Designing an antibody against the Lin28B cold-shock domain

A lone tryptophan sits beside a patch of phenylalanines on the cold-shock domain of human protein lin-28 homolog B, the target of this antibody Fv. None of these antibodies has been made or assayed, so structures and outcomes alike are predictions.

Target sequence: RGTGHCKWFNVRMGFGFISMINREGSPLDIPVDVFVHQSKLFMEGFRSLKEGEPVEFTFKKSSKGLESIRVTGP

Starting antibody: VH: EVQLVQSGAEVKKPGSSVKVSCKASGGTFSFYSISWVRQAPGQGLEWMGAIFRIVGGANYAQKFQGRVTITADESTSTAYMELSSLRSEDTAVYYCARGRASSMSLFYWGQGTLVTVSS VL: NFMLTQPHSVSESPGKTVTISCTRSSGNGGLKYVQWYQQRPGSAPTTVIYENSKRKSGVPDRFSGSIDSSSNSASLTISGLKTEDEADYYCQSFDKSLLYIVFGGGTKLTVL

Folding the sequences together gives this model.
């Protein structure tokens, strides 16, 4: 589980990245990038994110890195 | 360290196509992109396009849309750039570069492939 | 998309400090995620700075990068100049809406 903010999200390509600043309830010294696909956005209205938008999310570690499973607003 | 090795120099006639390869070895990269960048003699760096491995899609600079195709073969860790309808102004050194998709950085660069287009 | 403007050339003496600017053309988006590349004559580019200010492994501490949101610009600063620093330097960012990489025009650094 983590919290952070949207680093950027591209609506046309349907993906982007989250900058995670808290992991498992602990602040991170260095933010960690987490991949987000539009299908994992669970929020009202458009399934997109704006740069800087605060988010709460769950994630998994895959062979490619950290991937969001479920992304919501605060 | 990731090491990128490109195919050798080519001499091409106008109107033909060229396909340059870029083989990666060593290390792993989280959510990487593979970009192709060219540099004409005495000129700056020009981005042609990229392929994003996580989503499998390619994105091309408007100038090259319709003439360039960027692909990748995961089984051989090799990316390809094909440029068609070659002209003399396409004479350049072509670089592949691998970097982080999250910042669109280019961390590792291939050695470059000279493509000369002449009559 | 936008353009990145760099001075065409800069020069300075060994031991001194030089700063190379990189200014984004007008627009609503701020300059973020700036990379800097060094290219020596006859060689492929190499990465010096990524993500505004982070040095790639093996790059000396005398290379530093910064960003100034108020002037929509980035800077590469090289202190303690050495003759081997003589090279072309390119800044780079990207257009988030198009996912296009944008390079500056390059700056030729001469160490006299």
């Amino acid at each position: 589980r983590g919290t952070g903010h949207c680093k950027w999200f591209n609506v046309r390509m349907g993906f982007g990245f989250i900058s995670m600043i808290n992991r498992e309830g602990s602040p991170l010294d260095i933010p960690v990038d987490v991949f987000v696909h539009q299908s994992k956005l669970f929020m009202e209205g458009f399934r997109s994110l704006k740069e800087g938008e605060p988010v709460e999310f769950t994630f998994k570690k895959s062979s490619k890195g950290l991937e969001s499973i479920r992304v919501t607003g605060p | 360290e990731v090491q990128l090795v490109q195919s050798g120099a080519e001499v091409k006639k106008p109107g033909s196509s060229v396909k340059v390869s870029c083989k990666a070895s060593g290390g792993t990269f989280s959510f990487y992109s593979i970009s192709w960048v060219r540099q004409a003699p005495g000129q700056g760096l020009e981005w042609m396009g990229a392929i994003f491995r996580i989503v499998g899609g390619a994105n091309y600079a408007q100038k090259f849309q319709g003439r360039v195709t960027i692909t990748a073969d995961e089984s051989t860790s090799t990316a390809y750039m094909e440029l068609s309808s070659l002209r003399s102004e396409d004479t350049a050194v072509y670089y592949c570069a691998r970097g982080r998709a999250s910042s669109m950085s280019l961390f590792y660069w291939g050695q470059g492939t000279l493509v000369t287009v002449s009559s | 998309n936008f353009m990145l403007t760099q001075p065409h050339s800069v020069s300075e003496s060994p031991g001194k400090t030089v700063t190379i600017s990189c200014t984004r053309s007008s627009g609503n988006g701020g300059l973020k995620y700036v990379q800097w590349y060094q290219q020596r004559p006859g060689s492929a580019p190499t990465t010096v700075i990524y993500e505004n200010s982070k040095r790639k492994s093996g790059v000396p501490d005398r290379f530093s990068g910064s960003i100034d949101s108020s002037s929509n610009s980035a800077s590469l600063t090289i202190s303690g100049l050495k003759t081997e620093d003589e090279a072309d330097y390119y800044c780079q960012s990207f257009d988030k809406s198009l996912l296009y990489i944008v390079f500056g025009g390059g700056t030729k650094l001469t160490v006299l």

H: and L: mark the antibody's heavy and light chains, and target residues have no prefix. Numbering is sequential along each chain. Each variant is built on the template, the best design so far.

What comes of H:S30->G/H:A101->L/L:K56->F/L:Y100->E? This variant scores above the start and becomes the template. In CDR-H3, leucine reaches both F15 and F17, where alanine met only F17. Glycine in CDR-H1 gives up serine's hydrogen bond to the K64 backbone, and neither light-chain position has a lasting contact before or after. Fuller coverage of the aromatic patch is a plausible cause, though no change is isolated.

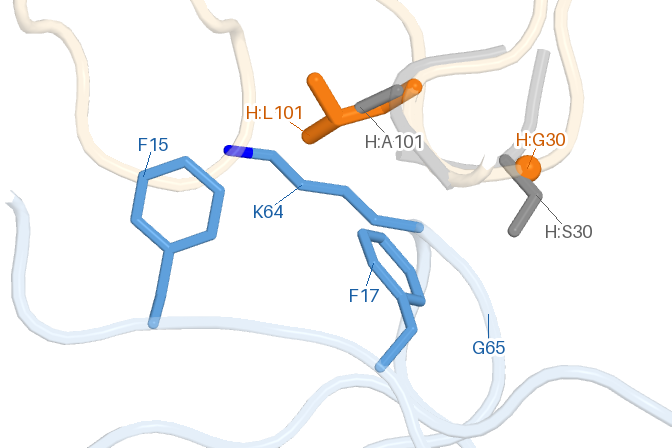
H:A101->L and H:S30->G, with old side chains gray, new ones orange, and target residues F15, F17, K64 and G65 blue. Dashes in these pictures mark polar contacts in a single prediction; only those that persist from model to model count as bonds in the text.

How does L:Y33->L fare in CDR-L1? It is predicted to be slightly beneficial and is kept. Leucine rests against K7 as tyrosine did, while L:E51 lies near the similarly charged D33. These contacts do not explain the gain.

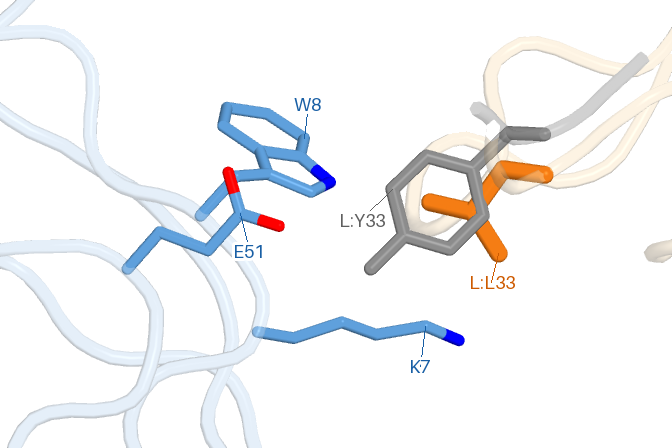
L:Y33->L beside K7, W8 and E51 of the target.

What about H:I54->V/L:K96->T? The pair slightly outperforms the template in silico and is carried forward. In CDR-H2, valine lies against F15 and F35, whereas isoleucine leaned on K64. In CDR-L3, threonine retains the W8 contact and backbone hydrogen bond to N10 but loses lysine's salt bridge to target E51. The new hydrophobic contacts may offset that loss.

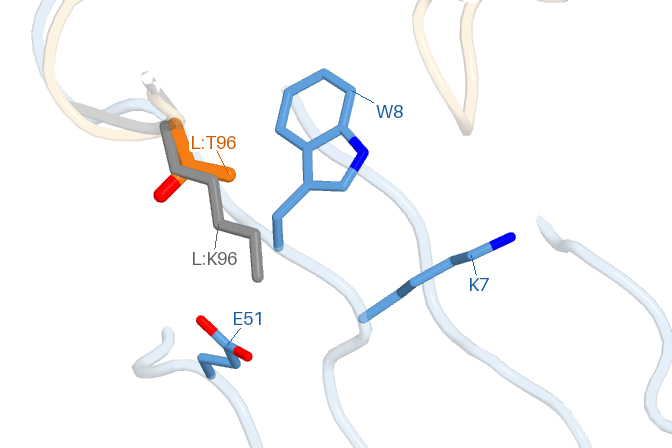
L:K96->T with K7, W8 and E51 of the target.

What does H:V54->M do? It is predicted to be neutral, so valine stays. Methionine trades F15 and F35 for contact and a backbone hydrogen bond with K64, while H:V55 takes over at F35, perhaps evening out the exchange.

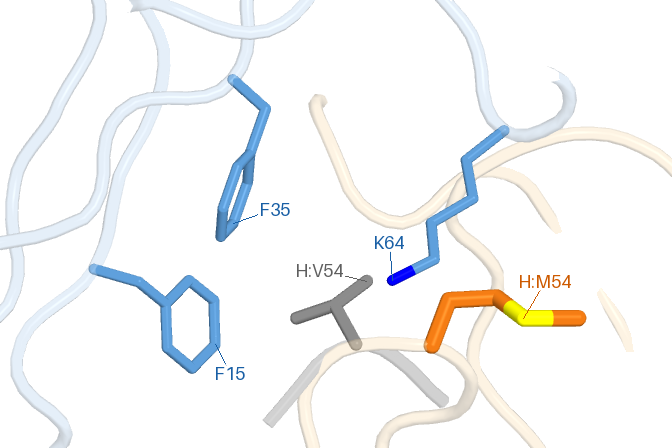
H:V54->M among F15, F35 and K64.

How does CDR-H1 respond to H:F31->Q? The change is predicted to impair binding and is dropped. Phenylalanine nestles among F17, F35, K64, G65 and E67. Glutamine still meets the two rings and hydrogen-bonds to the backbone of K64 and L66, but polar bonds seem a poor substitute for a broad aromatic surface here.

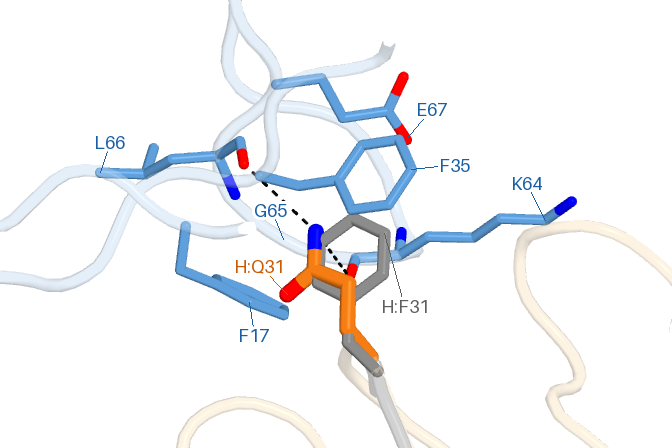
H:F31->Q with F17, F35 and the stretch from K64 to E67.

And H:G56->K, in CDR-H2? It scores slightly above the template and replaces it. Glycine only grazed M13 and lysine finds no stable partner, so the interface offers no clear reason.

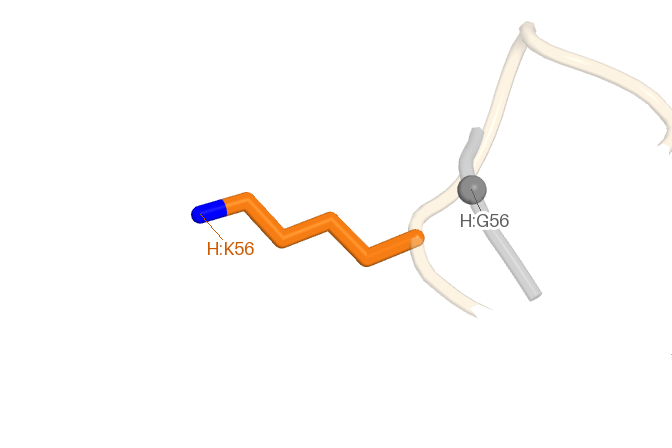
H:G56->K, with no target residue near enough to be drawn.

What follows from H:G30->E/H:F31->V/H:V55->M/L:F94->V? This variant underperforms in silico and is set aside. H:V31 merely brushes S63 and K64, H:E30 is out of contact, and L:V94 in CDR-L3 no longer reaches W8. H:M55 adds F35 and H37, and H:Y32 bonds to the target backbone. Removing two aromatic rings probably outweighs those gains, though the effects cannot be separated.

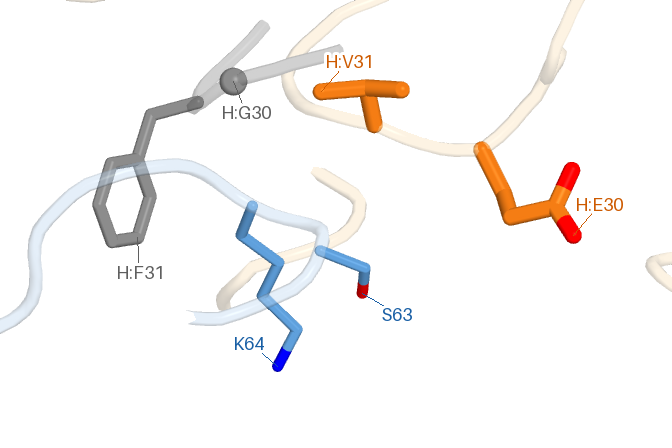
H:F31->V and H:G30->E near S63 and K64, with the old binder laid onto the new pose.

Where does H:L101->V land? It scores about level with the template, which keeps leucine. Valine still covers F15 and F17 and also touches W8, suggesting that either branched hydrophobe suits this spot.

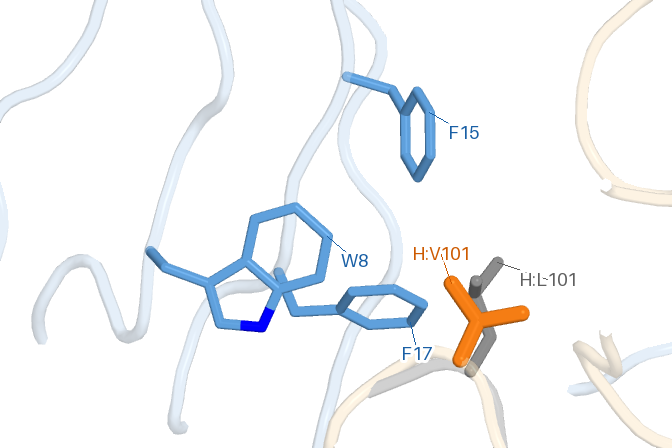
H:L101->V against W8, F15 and F17.

How does H:R53->E/L:L33->A/L:F94->W/L:L99->T compare? It is predicted to be deleterious and is discarded. In CDR-L3, L:L99 spanned W8, N10, M13 and F15, whereas threonine offers only a hydrogen bond to N10, and neighboring backbone bonds to N10 and R12 disappear. Alanine loses K7, glutamate loses arginine's faint contact with K64, and L:W94 still meets W8. The loss of the leucine's hydrophobic cover is a likely contributor, but it is not tested alone.

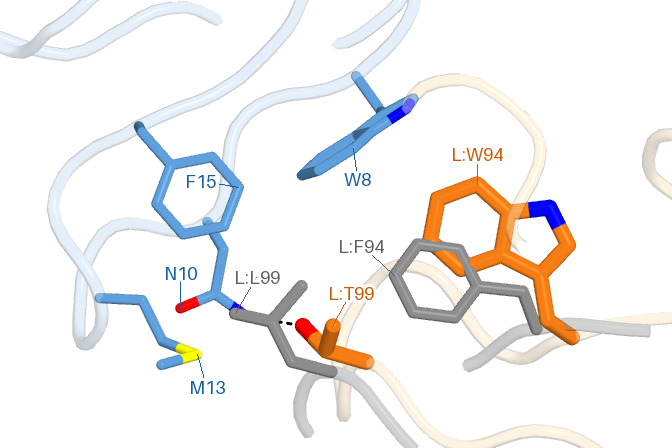
L:L99->T and L:F94->W with W8, N10, M13 and F15.

What happens with H:F31->P? It scores below the template and is not kept. Proline touches only S63, giving up phenylalanine's place against F17 and F35, and H:V54 slips off F15. The backbone bond from this position to K64 also goes, possibly because proline is rigid and has no amide hydrogen.

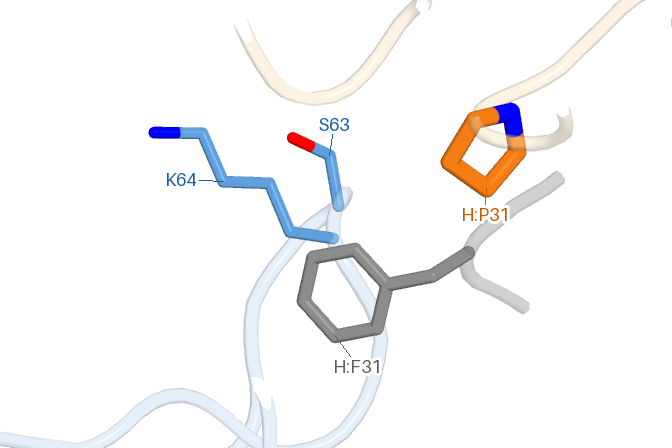
H:F31->P near S63 and K64, with the old binder superimposed on the new pose.

What of the combination H:F31->P/L:L33->Y/L:T96->I/L:S97->D? Binding is predicted to be impaired, and the template stands. The light-chain replacements preserve their contacts with K7, W8 and N10, but proline retains only F17. It is the likeliest cause, given its result alone, and new heavy-chain contacts with S63 apparently fail to compensate.

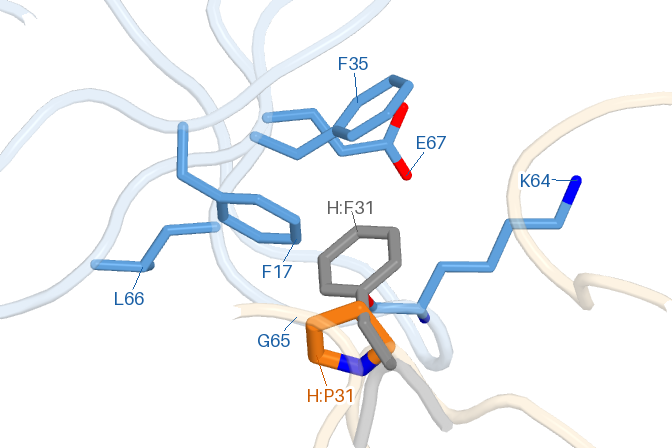
H:F31->P with F17, F35 and residues K64 to E67.

How does H:F52->L/H:V54->L/L:L33->W/L:S97->N turn out? It scores far below the template and is dropped. In CDR-H2, H:L52 keeps F15 but loses M13, and H:L54 keeps F35 but swaps F15 for K64. L:W33 adds W8 to its K7 contact, and L:N97 preserves the backbone bond to N10. A poorer fit over M13 and F15 may contribute, but these modest shifts do not explain so large a drop.

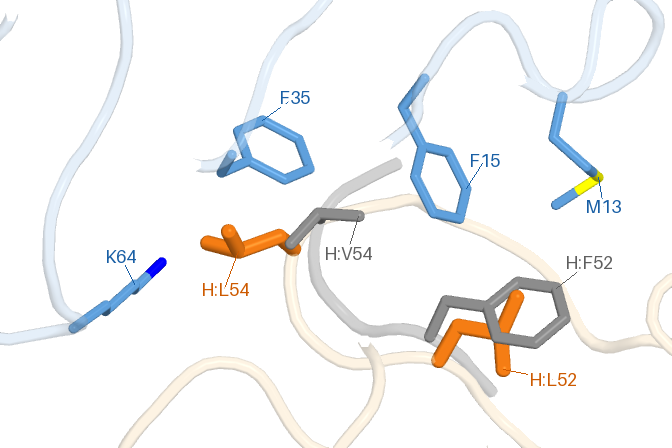
H:V54->L and H:F52->L with M13, F15, F35 and K64.

What does L:S97->D do alone? It is predicted to be neutral, and serine stays. Both residues bond to N10 through their backbone, which may be why the side chain matters little.

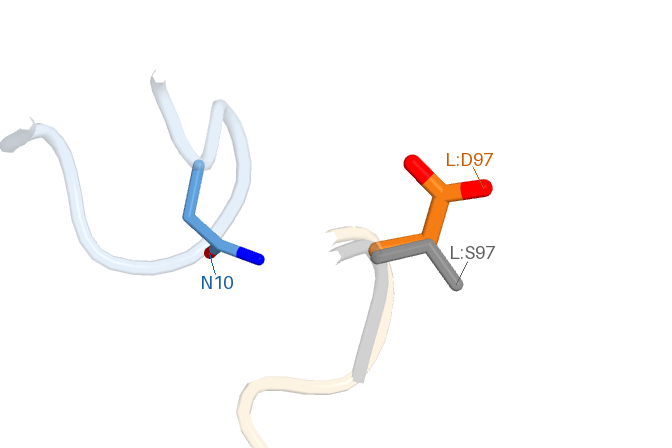
L:S97->D next to N10.

And L:T96->L? It is predicted to improve binding and is adopted. Leucine keeps the W8 contact and the backbone bond to N10, and now also rests against N10, suggesting that a larger hydrophobe fills this space more fully. Elsewhere, H:R53 gains a backbone bond to K64 and L:E51 a salt bridge to K7, while H:N59 loses its bond to R12.

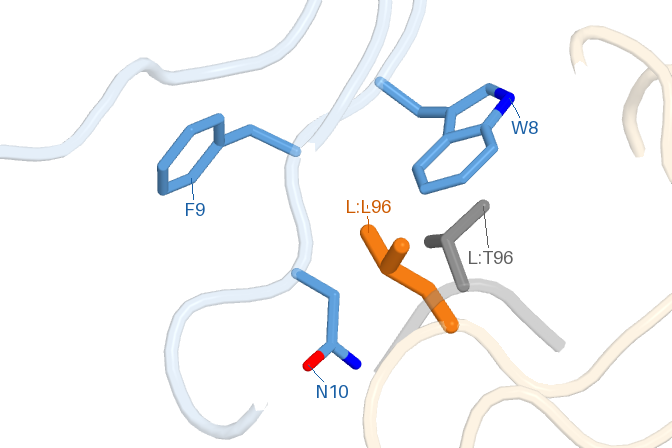
L:T96->L beside W8, F9 and N10.

Which design is best overall? It is this latest template, carrying H:S30->G/H:I54->V/H:G56->K/H:A101->L and L:Y33->L/L:K56->F/L:K96->L/L:Y100->E. It scores far above the start, and its interface is modelled with confidence.

Final antibody: VH: EVQLVQSGAEVKKPGSSVKVSCKASGGTFGFYSISWVRQAPGQGLEWMGAIFRVVKGANYAQKFQGRVTITADESTSTAYMELSSLRSEDTAVYYCARGRLSSMSLFYWGQGTLVTVSS VL: NFMLTQPHSVSESPGKTVTISCTRSSGNGGLKLVQWYQQRPGSAPTTVIYENSKRFSGVPDRFSGSIDSSSNSASLTISGLKTEDEADYYCQSFDLSLLEIVFGGGTKLTVL

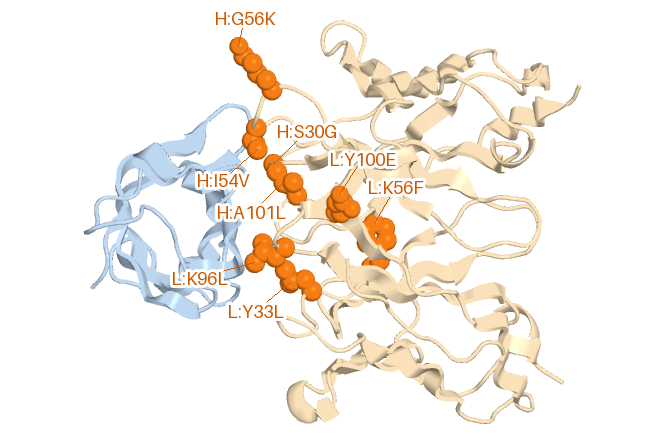
The final complex, with the target pale blue, the binder pale orange and side chains that differ from the start as orange spheres.

What does this target want from a binder? The predictions favor hydrophobic cover for its aromatic face: phenylalanine at H:31 against F17 and F35, leucine or valine at H:101 over F15 and F17, and leucine at L:96 beside W8 and N10. Valine and methionine do about equally well at H:54, and leucine has a slight edge over tyrosine at L:33. Around this core, the models retain backbone hydrogen bonds from CDR-L3 to N10 and R12, and from CDR-H1 to K64.

The predictions argue against glutamine or proline at H:31, even when new hydrogen bonds appear. More tentatively, they favor keeping the rings of H:F52 and L:F94 and the nonpolar bulk of L:L99, since these are replaced only alongside other changes.